Target, an FCP1 homology domain-containing protein from candidate division WWE3 bacterium RIFCSPLOWO2_01_FULL_39_13: MEAPVYDKAKKTIAIDFDGVIHAYSKGWQEGVIYDEPVEGVIEALVKLSKDYKLVIYTTRVNTEYFPENDAQMLMIKNWLRRNLMDANIEVTDRKPPAIAYIDDRAIRFTNWPDMVKYFA

Starting nanobody (both chains are numbered sequentially): QVQLVESGGGLVQPRGSLRLSCAASGFTFSKAIMSWYRQAPGKEREMVSTISSSGKVMNYSDSVKGRFTISRDNAKNTVYLHMNSLKPEDTAVYYCNAVSRYYDPWGQGTQVTVSS

Predicted structure:
Amino acid sequence: MEAPVYDKAKKTIAIDFDGVIHAYSKGWQEGVIYDEPVEGVIEALVKLSKDYKLVIYTTRVNTEYFPENDAQMLMIKNWLRRNLMDANIEVTDRKPPAIAYIDDRAIRFTNWPDMVKYFA
Amino acid sequence: QVQLVESGGGLVQPRGSLRLSCAASGFTFSKAIMSWYRQAPGKEREMVSTISSSGKVMNYSDSVKGRFTISRDNAKNTVYLHMNSLKPEDTAVYYCNAVSRYYDPWGQGTQVTVSS
Repeated sequence: MEAPVYDKAKKTIAIDFDGVIHAYSKGWQEGVIYDEPVEGVIEALVKLSKDYKLVIYTTRVNTEYFPENDAQMLMIKNWLRRNLMDANIEVTDRKPPAIAYIDDRAIRFTNWPDMVKYFA
Repeated sequence: QVQLVESGGGLVQPRGSLRLSCAASGFTFSKAIMSWYRQAPGKEREMVSTISSSGKVMNYSDSVKGRFTISRDNAKNTVYLHMNSLKPEDTAVYYCNAVSRYYDPWGQGTQVTVSS
């Protein structure tokens, strides 16, 4: 079966923010975005955006997890703008339909025995 | 109306000190992340310092680290920049910025001039 007709645009890649785009060397600092872009990420996002729709998929913008920090959507967009990136990239805490997910905490699924061994 | 108003700028001698204030209104200040930026003539606006909504996390540019202290008083809707050991290189217009859920306003700025 083909994908739904409404999905005729560029294929989507979902990309985490902290540890993938933002270096995030000190971990969570109450929502302050304090670090540099990960080496090479700006050039990579420009290159990928030519053929793919890019979506930033991050828990950082979830106000239920971080209720003291409902500023995070604008914090990310302002940070992207200051680093000469497209500030119009969609940012979401909801898992988008995507062909791939780039995340520093992701594990590529192979089989369940290997997944269990990974956490052993 | 969403508004930020800076004050406390002026002329100061090298190694001197100055305290900037930024009074906020029209948004929920206690949930906003507050920052100071500065812009010297002919240069781009640059981040000076950022403070989290609780006031517990503070970030500084390398050029001011150890000399400047950001603080906030959520009861007074005010953020401060305490500037010590001032250098001629600190001469700039200083801008207050807030980032909240829906707004990221800027103030009109206050001039700081450090004479040589």

Every structure and every statement about binding here is a computed prediction, not a measurement.

## Variant 1: position 57

The starting nanobody is the first template. Its V57, in CDR2, rests against target Q29, E30 and V32. What is your verdict on V to T at position 57: a help, a hindrance, or neither for binding?

Result: A large predicted hindrance. No reliable binding pose emerges. Threonine replaces a methyl with a hydroxyl, which probably suits the nonpolar contact with target V32 poorly.

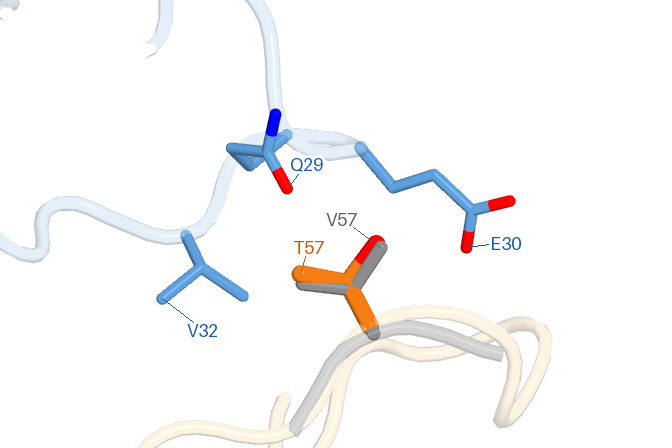
V to T at position 57, overlaid on the template's pose near target Q29, E30 and V32, with the old side chain gray, the new one orange and target residues blue. These views use one predicted model apiece and draw its polar contacts as dashes; the description keeps to bonds found in a majority of the models.

## Variant 2: position 50

Binder T50, in CDR2, also lies against target V32. Will the target be bound less tightly after T to L at position 50?

Result: Yes, less tightly, the prediction says. The nanobody has no dependable placement. Leucine suits valine chemically, but may be too long for this space.

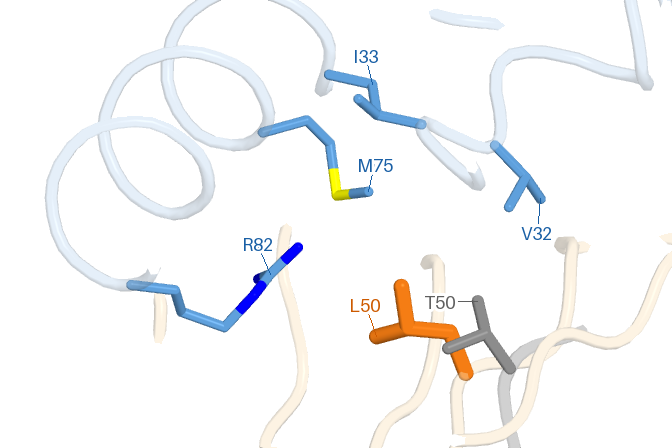
T to L at position 50, with target V32, I33, M75 and R82.

## Variant 3: positions 57, 59 and 101

Binder V57 contacts target Q29, E30 and V32, N59 meets target Y34, and R101 in CDR3 meets target D70. Is the interaction likely to be reinforced by V to G at position 57, N to T at position 59 and R to Y at position 101?

Result: No, likely undermined, and severely. The modelled complex is uncertain. Glycine removes a packing side chain and tyrosine removes a charge, but their effects cannot be separated here.

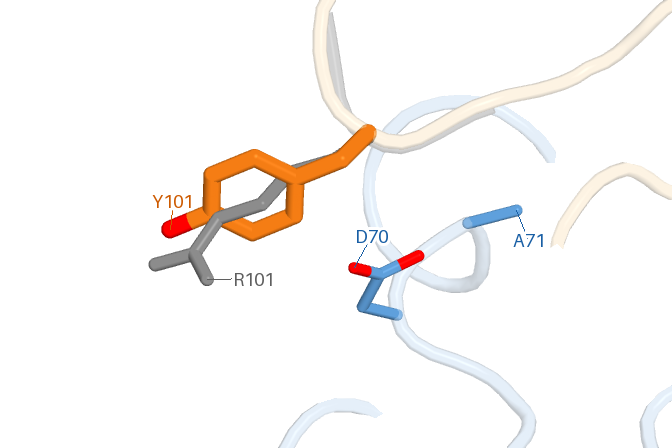
R to Y at position 101, overlaid on the template's pose near target D70 and A71.

## Variant 4: positions 101, 103 and 104

In CDR3, R101 touches target D70, Y103 grazes target L74, and D104 contacts L74 and hydrogen-bonds to target N78. Do R to K at position 101, Y to M at position 103 and D to T at position 104 help, hinder, or neither?

Result: They are predicted to hinder. K101 still meets D70, M103 grazes L74 and T104 rests on it. However, the N78 bond disappears, the pose shifts, and binder V99 loses L74. Those losses may explain the decline.

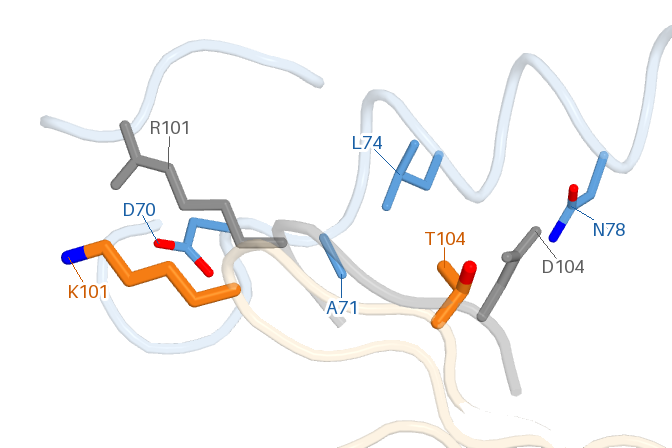
R to K at position 101 and D to T at position 104, with target D70, A71, L74 and N78.

## Variant 5: positions 50, 54 and 57

Binder T50 and V57 both touch target V32, while S54 hydrogen-bonds to target E30. Does the grip loosen with T to Y at position 50, S to N at position 54 and V to I at position 57?

Result: Yes, it is predicted to loosen greatly. No convincing pose is found. All three side chains grow, so together they may crowd this target loop.

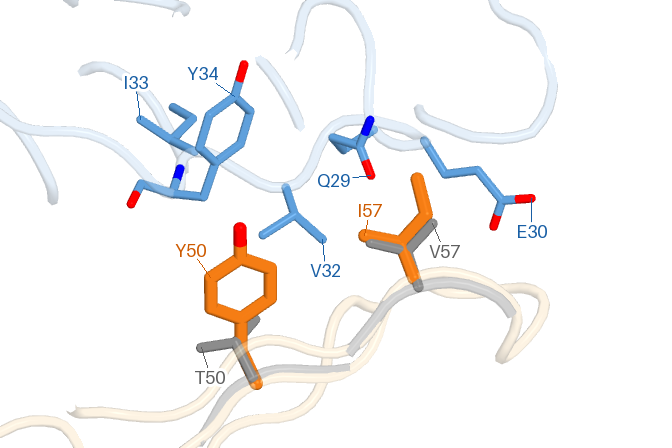
V to I at position 57 and T to Y at position 50, overlaid on the template's pose near target Q29, E30, V32, I33 and Y34.

## Variant 6: position 102

Binder Y102, in CDR3, only brushes target L74. Is Y to K at position 102 likely to reinforce the interaction?

Result: No, it likely undermines it badly. The predicted placement becomes unreliable, which so faint a contact does not explain.

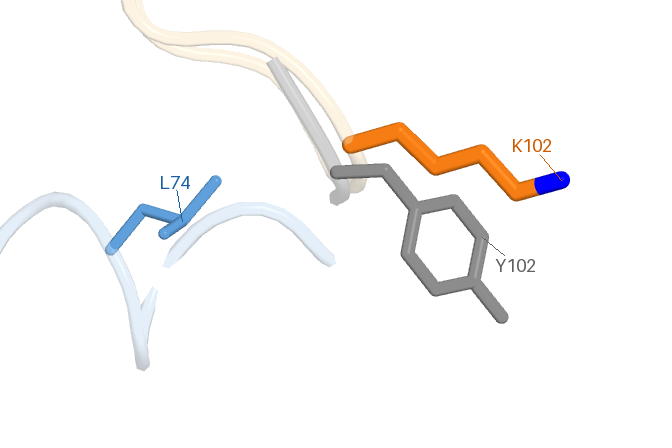
Y to K at position 102, with target L74.

## Variant 7: position 100

Binder S100, in CDR3, makes glancing contact with target A71 and L74. How would you judge S to N at position 100: help, hindrance, or neither?

Result: A major hindrance in the prediction, with no trustworthy pose. The old contacts offer little explanation, though a larger polar group may fit poorly beside this helix.

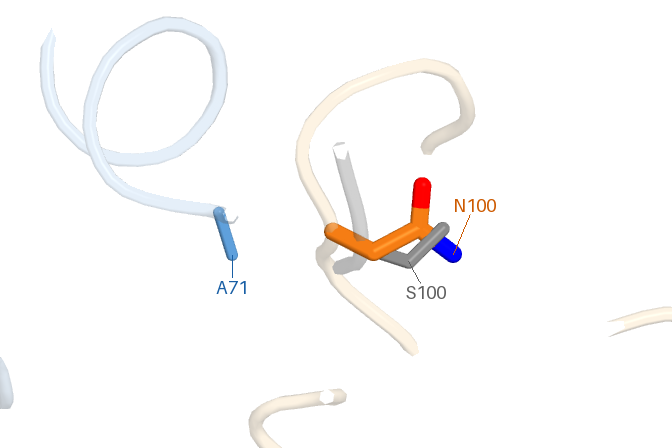
S to N at position 100, overlaid on the template's pose near target A71.

## Variant 8: position 101

Binder R101 lies against the acidic target D70. Will binding be weaker after R to F at position 101?

Result: Yes, it is predicted to be much weaker. The model settles on no clear arrangement. A plausible cause is that an uncharged ring cannot complement aspartate as arginine does.

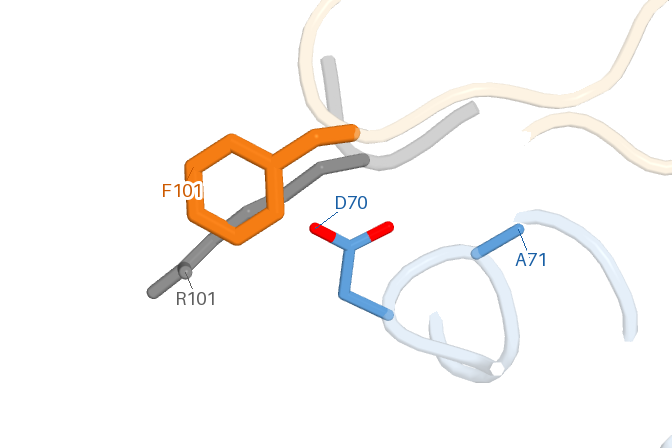
R to F at position 101, overlaid on the template's pose near target D70 and A71.

## Variant 9: position 101

The template still has R101 against target D70. Is the interaction likely to be strengthened by R to Y at position 101 on its own?

Result: No, likely weakened a great deal. The pose is again uncertain, suggesting that a hydroxyl on the ring cannot replace the charge. This mutation could alone account for variant 3, leaving its companions there unjudged.

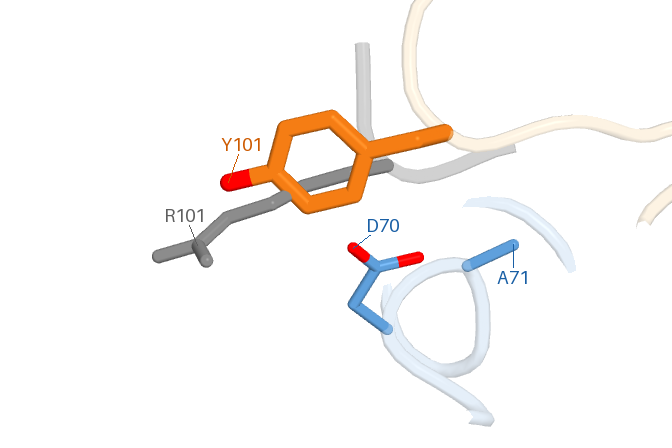
R to Y at position 101, with target D70 and A71.

## Variant 10: position 33

Binder I33, in CDR1, packs against target G31 and M75. Is I to Y at position 33 a help, a hindrance, or neither?

Result: A predicted help, and this becomes the template. Y33 keeps both contacts, adds target E30, V32 and A71, and hydrogen-bonds to the E30 backbone and target N69. The ring probably fills space between the target's loop and helix while its hydroxyl finds polar partners.

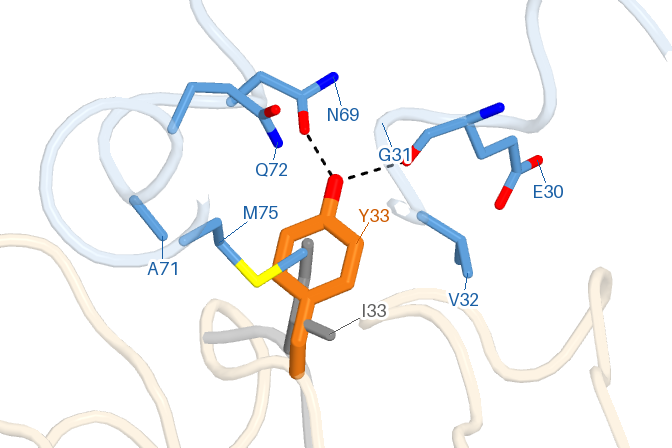
I to Y at position 33, with target E30, G31, V32, N69, A71, Q72 and M75.

## Variant 11: positions 54, 59 and 100

Binder S54 hydrogen-bonds to target E30, N59 touches target Y34, and S100 lies near target A71. Will the target be held less tightly after S to N at position 54, N to D at position 59 and S to A at position 100?

Result: Yes, far less tightly, by prediction. No credible pose remains. Disturbing the E30 bond or adding negative charge near an acidic loop could be responsible, but neither is tested alone.

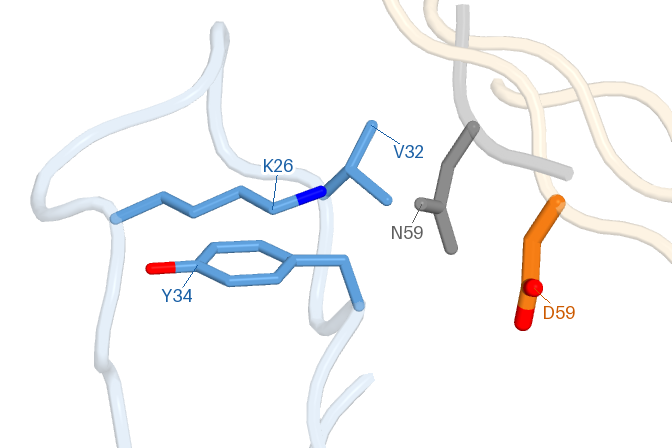
N to D at position 59, with target K26, V32 and Y34.

## Variant 12: position 53

Binder S53, in CDR2, initially hydrogen-bonded to the backbone of target E68 but has no consistent contact in this template. Is S to R at position 53 likely to reinforce the interaction?

Result: Yes, likely reinforced by a wide margin, making this the new template. R53 bonds to the E68 backbone and forms a salt bridge with target D70. Its length and positive charge appear well matched to this acidic patch.

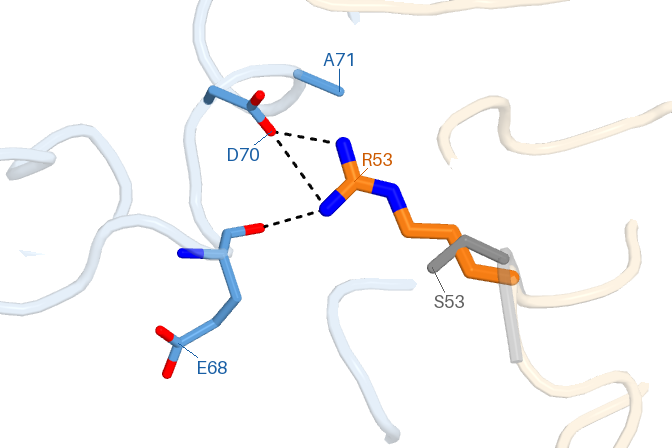
S to R at position 53, with target E68, D70 and A71.

## Variant 13: positions 33, 54 and 101

Binder Y33 sits between the target's loop and helix, now hydrogen-bonding to Q72 and the E30 backbone. S54 bonds to target E30, and R101 touches target D70. What is your verdict on Y to W at position 33, S to R at position 54 and R to T at position 101?

Result: A large predicted hindrance, without a reliable pose. The lost tyrosine hydroxyl, the added bulk and the missing charge beside D70 are all possible causes.

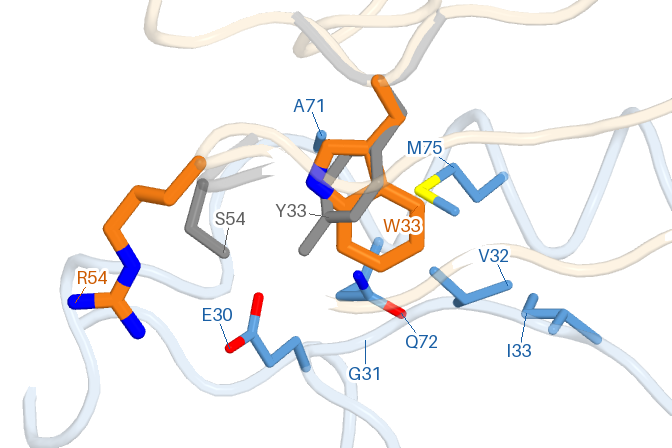
Y to W at position 33 and S to R at position 54, overlaid on the template's pose near target E30, G31, V32, I33, A71, Q72 and M75.

## Variant 14: position 53

Binder R53 engages both target D70 and the E68 backbone. Will binding weaken after R to Q at position 53?

Result: Yes, it is expected to weaken. Q53 keeps the backbone bond but loses the salt bridge. Binder K31 pairs with D70 instead, and Y33 bonds to target N69, yet these apparently do not make up for the charge at 53.

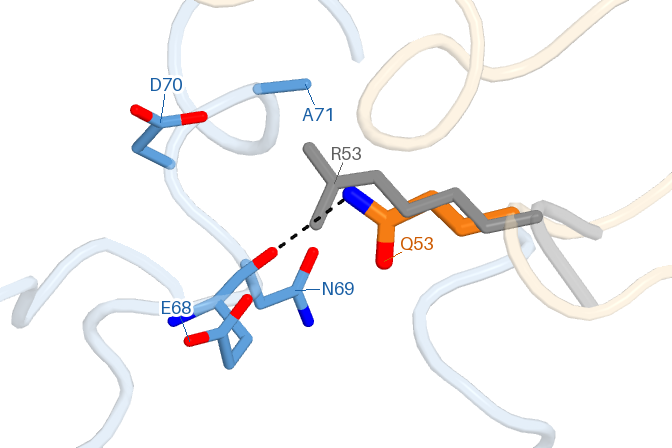
R to Q at position 53, with target E68, N69, D70 and A71.

## Variant 15: positions 58, 102 and 104

Binder M58, in CDR2, has no lasting target contact, Y102 brushes target L74, and D104 now only grazes target N78. Is the interaction likely to be reinforced by M to T at position 58, Y to D at position 102 and D to N at position 104?

Result: Yes, likely reinforced, and all three enter the template. T58 and D102 make no stable contact, while N104 hydrogen-bonds to N78. An amide can both donate and accept hydrogen bonds, which may help, but the credit belongs to the set.

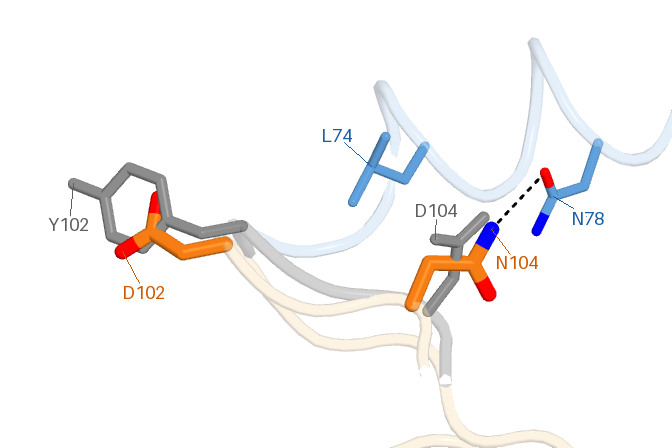
D to N at position 104 and Y to D at position 102, with target L74 and N78.

## Variant 16: position 52

Binder S52, in CDR2, touches and hydrogen-bonds to target E30. Does S to V at position 52 help, hinder, or neither?

Result: It is predicted to hinder. V52 still touches E30 but cannot make the bond. Binder T50 gains contact with target V32, while Y33 and V57 lose it, and N59 loses a bond to the target Y34 backbone. The serine hydroxyl probably helps seat this whole region.

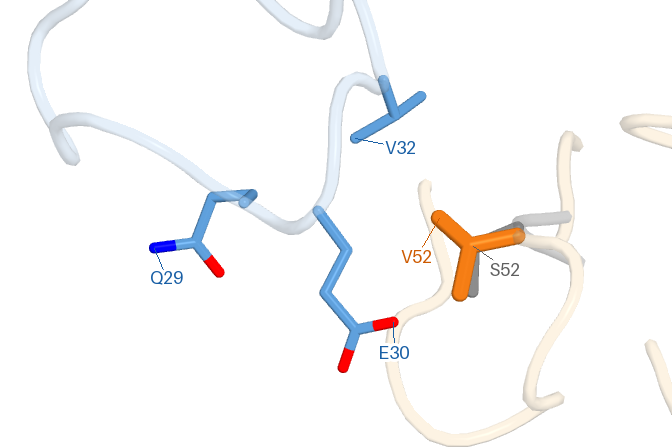
S to V at position 52, with target Q29, E30 and V32.

## Variant 17: position 53

Binder R53 still links target D70 and the E68 backbone. Will the target be bound less tightly after R to L at position 53?

Result: Yes, less tightly in the model. L53 merely skims target E68 and N69, although binder Y33 gains packing and a hydrogen bond with N69. Leucine can form neither of arginine's polar links, the likely reason for the decline.

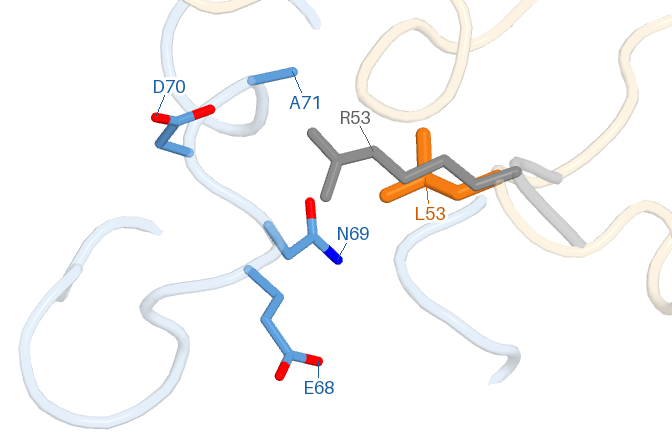
R to L at position 53, with target E68, N69, D70 and A71.

## Variant 18: positions 33, 53 and 100

Binder Y33 spans the target's loop and helix, R53 holds target E68 and D70, and S100 brushes target A71 and L74. Is the interaction likely to be strengthened by Y to I at position 33, R to A at position 53 and S to A at position 100?

Result: No, likely undermined heavily. I33 retains only target M75, A53 makes no regular contact, and A100 just grazes A71. Removing two previously favorable side chains probably explains most of this.

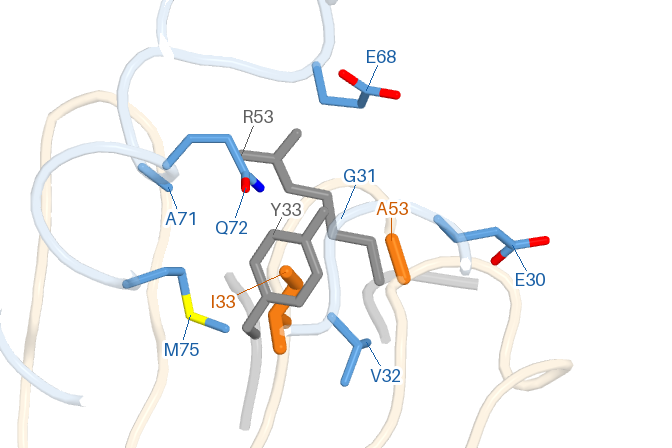
Y to I at position 33 and R to A at position 53, with target E30, G31, V32, E68, A71, Q72 and M75.

## Variant 19: positions 52, 53 and 102

Binder S52 bonds to target E30, R53 engages target E68 and D70, and D102 has no regular partner. Are S to K at position 52, R to Y at position 53 and D to G at position 102 a help, a hindrance, or neither?

Result: A large predicted hindrance, with no dependable pose. Losing the hydroxyl at 52 and the charge at 53 fits earlier declines, though the individual effects are unknown.

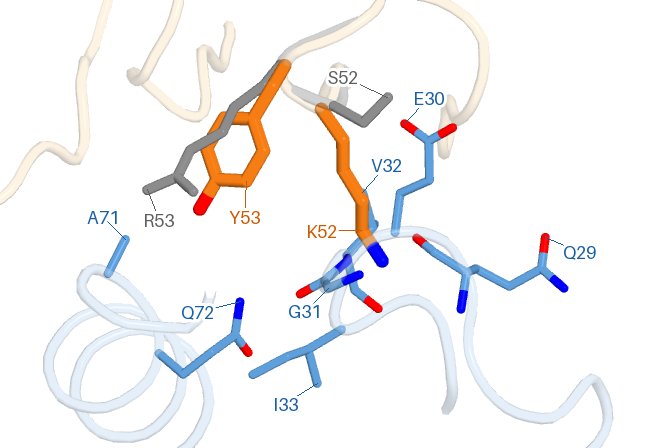
S to K at position 52 and R to Y at position 53, overlaid on the template's pose near target Q29, E30, G31, V32, I33, A71 and Q72.

## The final design

Variant 15 is the best overall, carrying Y33, R53, T58, D102 and N104. Its interface is confidently modelled, and it is predicted to bind far better than the starting nanobody.

Final sequence: QVQLVESGGGLVQPRGSLRLSCAASGFTFSKAYMSWYRQAPGKEREMVSTISRSGKVTNYSDSVKGRFTISRDNAKNTVYLHMNSLKPEDTAVYYCNAVSRDYNPWGQGTQVTVSS

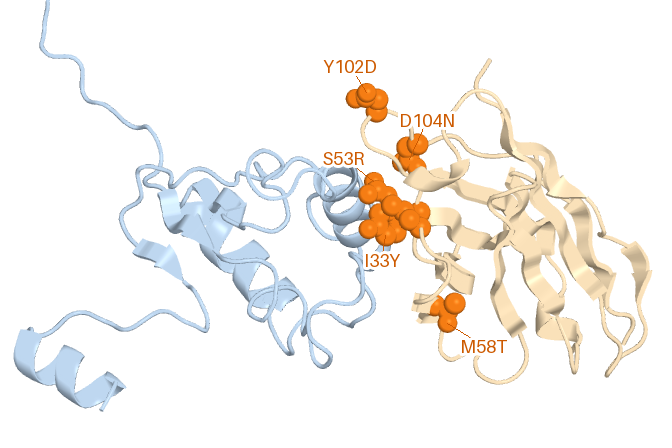
The final complex, with the target pale blue, the binder pale orange and side chains that differ from the start as orange spheres.

## What this target wants

The predictions favor tyrosine at binder position 33, packing between the target's E30 to V32 loop and the helix bearing A71, Q72 and M75. Around target D70 they favor arginines: R53 for a salt bridge and a bond to the E68 backbone, and R101 alongside. Target E30 appears to suit small hydroxyl side chains at binder 52 and 54, and target V32 a compact nonpolar one at 57.

Completing the modelled interface, binder N59 meets target Y34, V99 covers target L74 and M75, and Y37 and M47 engage target R82. Binder N104 bonds to target N78, though it was favored only together with T58 and D102.

The predictions argue against uncharged replacements at binder 53, aromatic rings at 101, larger residues at 50, valine at 52, threonine at 57, asparagine at 100 and lysine at 102.